User: The target is an MmcQ-like protein from bacteria: MDLQKFRNYCLSKKGVAETFPFDDETLVLKVGSKMFALTNIKKPNLEINLKCDPLMSIDLRREYSSIKPGYHMNKTHWNTIAVDGTVPEDKILFLIDLSYDLVYKGLKKSEKLSLSEL
The starting design is a 64-residue minibinder: MMTAEELKDEFFKAALSLLDIGLEEGLEAAELWRDFKKDGKNNPELRREVEESLAEAQEMLRRR
Where do they meet?

Advisor: All structures and binding effects here are computed, not measured. Binder helices 1 and 2 surround the target's loop residue Phe22 with Phe12, Ala15, Leu16, Leu19, Ala30, Trp33 and Arg34, the last also hydrogen-bonding to that loop's backbone. Binder Asp20 and Lys37 form salt bridges with target Lys51 and Asp23, respectively.

User: Does L16M/L19V/R34A in the binder reduce binding?

Advisor: Yes, predicted binding falls sharply. Both leucines lay against target Phe22 and Met35. The variant cannot be placed reliably, but alanine cannot supply Arg34's hydrogen bonds, which may contribute.

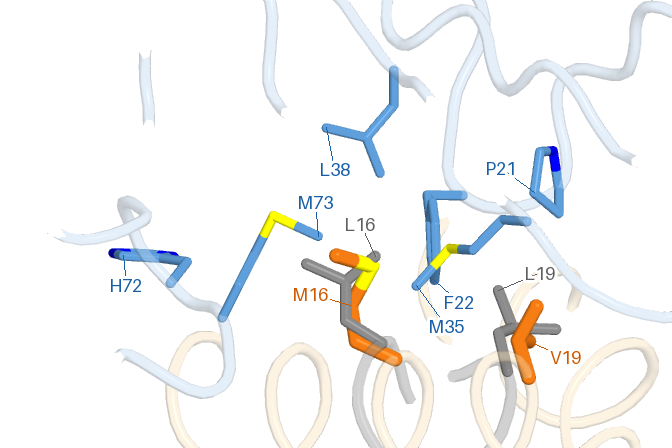
L16M and L19V near target Phe22 and Met35, with old side chains gray, new ones orange and target residues blue. The close-ups each come from a single predicted structure, whose polar contacts are dashed; only those that persist from model to model count as bonds in the text.

User: What's the effect of D9Y/F12W/L16I?

Advisor: Negative, and strongly so in the prediction. On helix 1, Asp9 grazed target His72, while Phe12 and Leu16 contacted both it and Phe22. The new shapes may fit poorly, though their placement is uncertain.

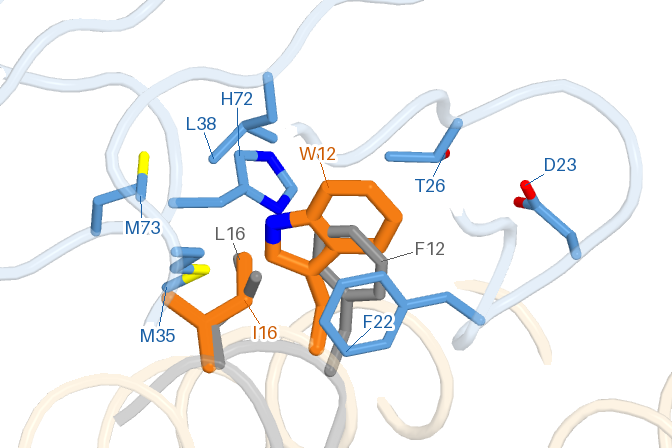
L16I and F12W near target Phe22, Met35 and His72.

User: Should S17F/W33L/R48A go into affinity maturation?

Advisor: No; it is predicted to undermine binding badly. Binder Phe17 gains contact with target Met73 and Asn74, but Leu33 loses tryptophan's reach to target Asp23, and binder Arg34 loses part of its backbone bonding. Position 48, on helix 3, makes no steady contact. No single mutation can be blamed.

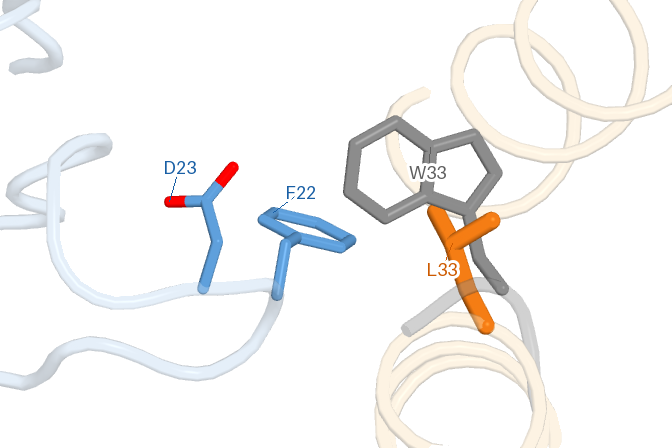
W33L beside target Phe22 and Asp23.

User: Is the interaction likely to be reinforced by A15Q/K37I?

Advisor: No, it is expected to be greatly undermined. No dependable pose emerges, but isoleucine cannot keep Lys37's salt bridge to target Asp23, and glutamine may crowd target Phe22 where Ala15 fitted.

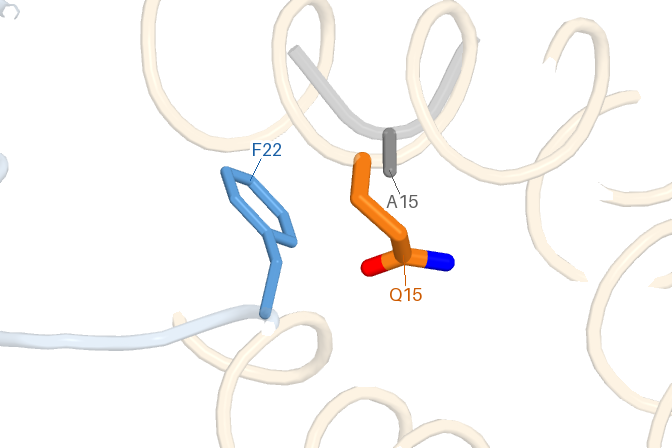
A15Q beside target Phe22.

User: Does F11L/L19M/W33Y bind more tightly than the best design so far?

Advisor: No, about as tightly in the prediction, so the start stays. Met19 adds target Pro21 to leucine's contacts, while Tyr33 keeps target Phe22 but lets go of Asp23. These changes may offset each other. Position 11 stays off the interface.

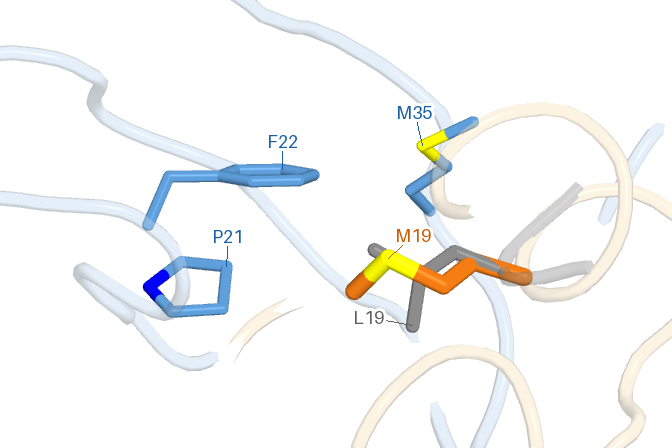
L19M among target Pro21, Phe22 and Met35.

User: Would F12M/L19M make a stronger or weaker binder?

Advisor: Much weaker, as modelled. Met12 still touches target Phe22 and His72, and Met19 again reaches Pro21, but binder Leu16 loses target His72 amid other shifts. Since the previous trial tolerated L19M, suspicion falls on F12M, without proof.

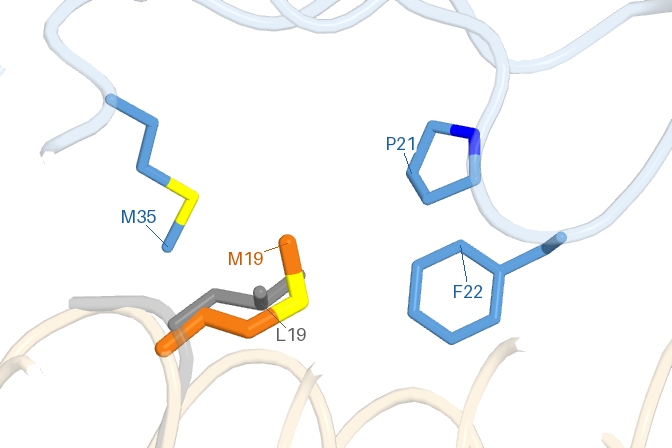
L19M with target Pro21, Phe22 and Met35.

User: Does F12R/A14I/W33F reduce binding?

Advisor: Yes, computed binding drops steeply. Both replaced aromatics flanked target Phe22, whereas Ala14 had no steady contact. Without a trustworthy structure, the cause remains open.

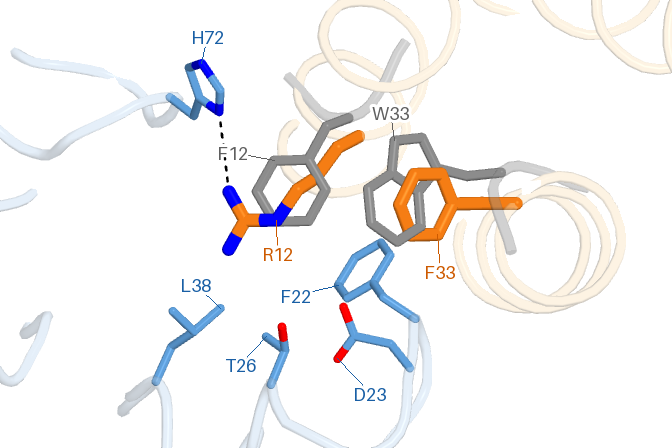
F12R and W33F near target Phe22, Asp23 and His72.

User: What does F12R/W33L/R64Q do?

Advisor: Neutral, by prediction, and it is not kept. Arg12 trades phenylalanine's packing for a hydrogen bond to target His72, Leu33 retains target Phe22, and terminal position 64 stays unengaged. Both F12R and W33L appeared in much poorer variants, so their effects seem to depend on accompanying mutations.

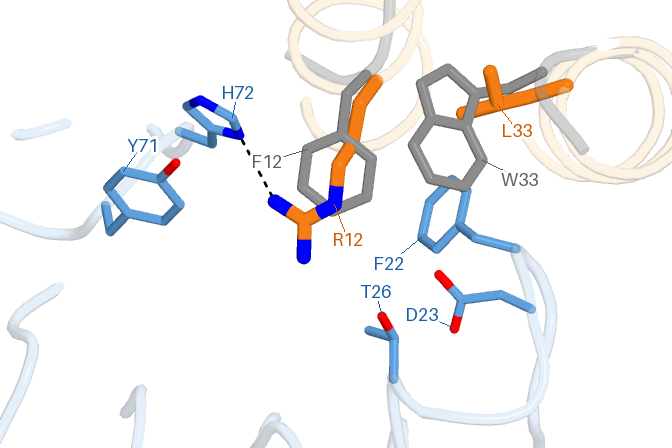
F12R and W33L near target Phe22, Asp23 and His72.

User: Should A4Y/L27W/E31R go into affinity maturation?

Advisor: Yes; it boosts predicted binding, and all three mutations carry forward. On helix 2, Leu27 only brushed target Pro21 and Lys30, whereas tryptophan rests against both and Thr19. Its broad ring plausibly buries more surface, though no trial isolates it. Position 4 remains out of contact, and position 31 still just skims target Pro21.

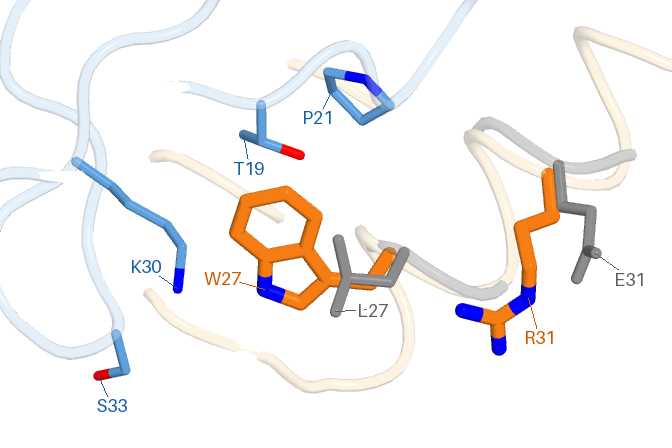
L27W and E31R near target Thr19, Pro21 and Lys30.

User: Is F12N/A30G likely to reinforce the interaction?

Advisor: No, it is predicted to weaken greatly. Phe12 packed against target Phe22 and His72, and Ala30 against target Pro21 and Phe22. Their smaller replacements hardly reach the target, probably leaving nonpolar surface uncovered.

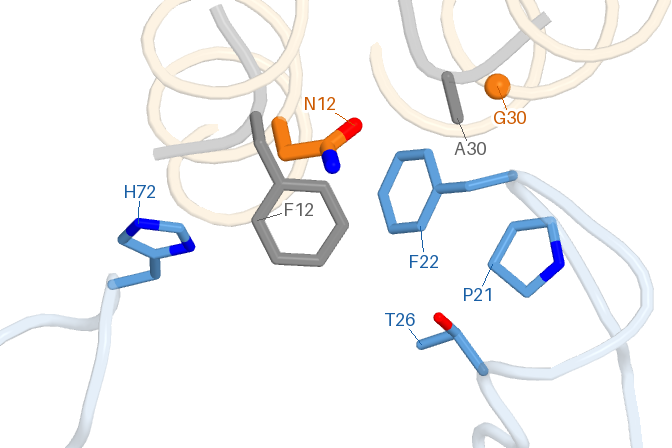
A30G and F12N near target Pro21, Phe22 and His72.

User: Does I21V/A30V bind more tightly than the best design so far?

Advisor: No, far less tightly by computation, with no reliable pose. Ile21 only grazed target Lys34, but Ala30 sat directly against target Pro21 and Phe22, where branched valine may lack room.

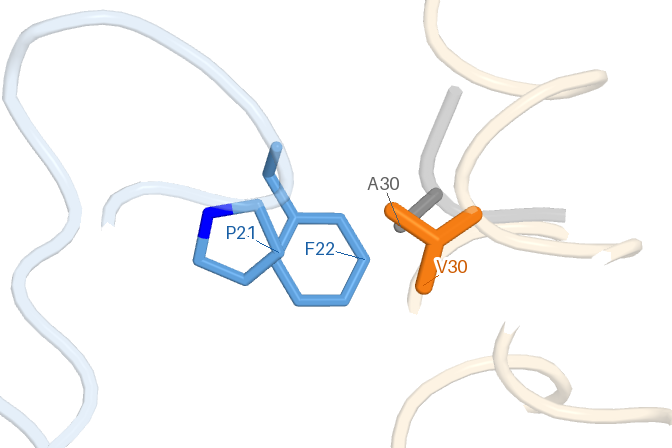
A30V beside target Pro21 and Phe22.

User: With F12Y/R31T, is the binder stronger or weaker?

Advisor: Weaker, as predicted. Tyr12 keeps phenylalanine's contacts with target Phe22 and His72, and position 31 remains marginal beside target Pro21. The contacts do not explain the decline.

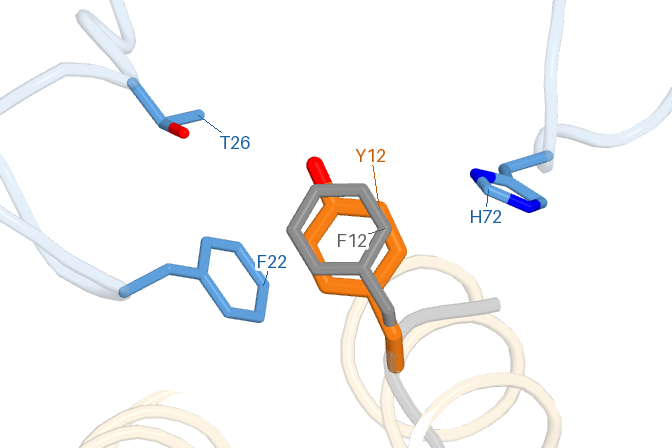
F12Y among target Phe22, Thr26 and His72.

User: Does L19I/W33Y reduce binding?

Advisor: No, it increases predicted binding, and both mutations join the best design so far. Ile19 keeps target Phe22 and Met35. Tyr33 holds target Phe22 but releases Asp23, against which binder Arg34 and Lys37 now pack. The smaller ring may let those positive side chains settle around the aspartate, but the two mutations cannot be credited separately.

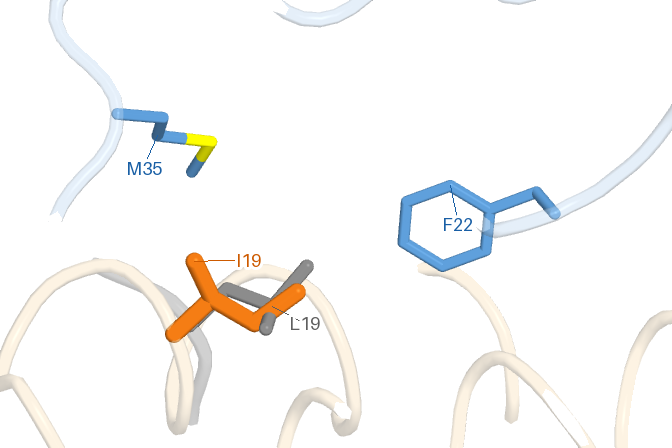
L19I beside target Phe22 and Met35.

User: What's the effect of K13Y/A30D?

Advisor: Negative, with a large predicted loss. Lys13 lay against target His72. The new arrangement is uncertain, but Asp30 would probably press a charge against nonpolar target Pro21 and Phe22.

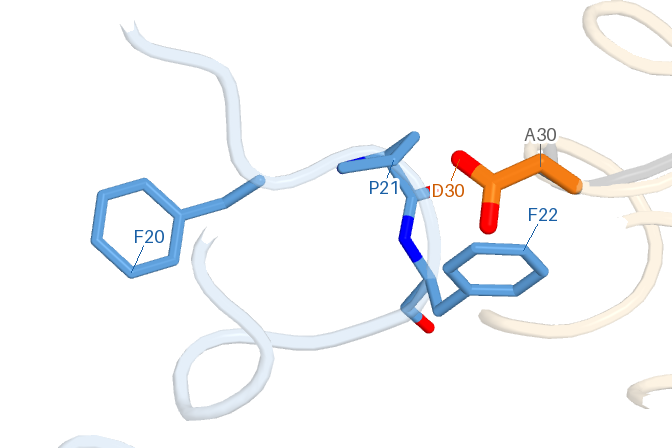
A30D near target Pro21 and Phe22, with the variant laid onto the earlier design's pose.

User: Should D9V/F12V/A15R go into affinity maturation?

Advisor: No; modelled binding suffers severely, and the pose is unresolved. Binder Asp9 by now hydrogen-bonds to target His72, which valine's side chain cannot do. Beside target Phe22, Val12 may be too short and Arg15 too bulky.

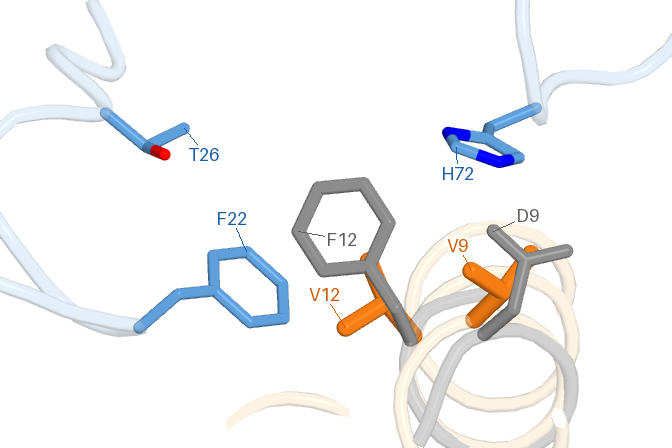
F12V and D9V near target Phe22 and His72, with the variant superimposed on the earlier design's pose.

User: Is the interaction likely to be reinforced by F11M/K13M?

Advisor: No, it is expected to weaken. Met13 touches target His72 as lysine did, and position 11 still has no steady partner. Binder Lys37 loses a salt bridge it had acquired with target Glu25, though the link to these helix 1 mutations is unclear.

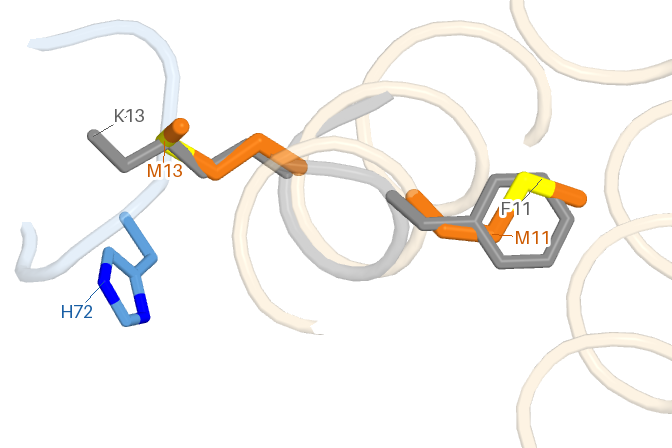
K13M and F11M with target His72.

User: Does D9E/A15G/Q58R bind more tightly than the best design so far?

Advisor: No, predicted binding is comparable, and nothing carries forward. Glu9 preserves the acidic group and the hydrogen bond to target His72. Gly15 largely withdraws from target Phe22, while binder Phe12 gains target Thr26, perhaps compensating. Position 58, on helix 3, stays clear.

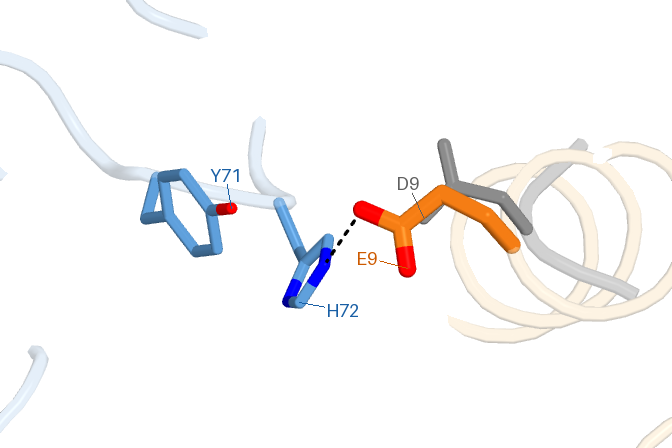
D9E beside target Tyr71 and His72.

User: Would R31Y/Y33H make a stronger or weaker binder?

Advisor: Far weaker, by prediction. Tyr31 packs against target Pro21, which arginine only brushed, and His33 keeps target Phe22 while adding a hydrogen bond to its backbone. These added contacts leave the loss unexplained.

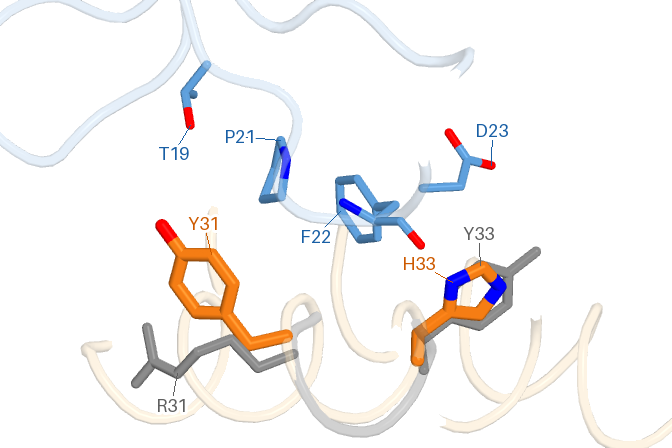
Y33H and R31Y near target Pro21, Phe22 and Asp23.

User: Which design ranks highest overall?

Advisor: The one carrying A4Y/L19I/L27W/E31R/W33Y, which has a confidently modelled interface and is predicted to bind far better than the start: MMTYEELKDEFFKAALSLIDIGLEEGWEAARLYRDFKKDGKNNPELRREVEESLAEAQEMLRRR

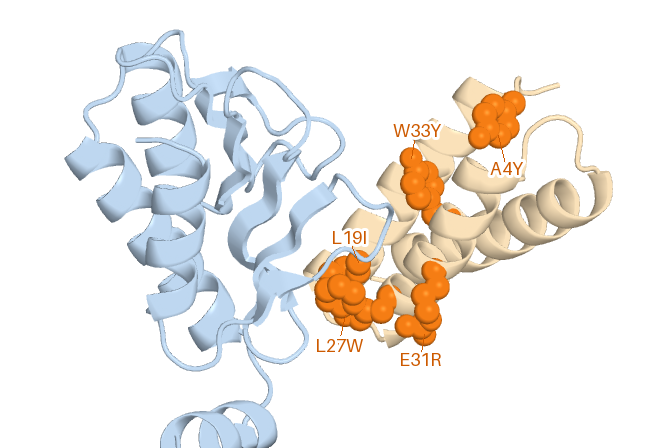
The final complex, with the target pale blue, the binder pale orange and side chains differing from the start as orange spheres.

User: What does this target want from a binder?

Advisor: The predictions favor a close, largely nonpolar enclosure of target Phe22, built from binder Phe12, Leu16, Ile19 and Tyr33, with a small residue at 15 and alanine at 30. Beside it, they favor a broad aromatic, Trp27, over target Thr19, Pro21 and Lys30.

Polar contacts complete the favored interface. Binder Asp9 pairs with target His72, Asp20 with target Lys51 and Trp78, Arg34 with the target's backbone at Phe20 and Asp23, and Lys37 with target Asp23 and Glu25.

The predictions disfavor bulk at 15, glycine, valine or aspartate at 30, and replacing Leu16, Arg34 or Lys37. Phe12 is also safest left alone, although arginine is tolerated there in one combination. Because the mutations come in groups, each of these preferences is an inference.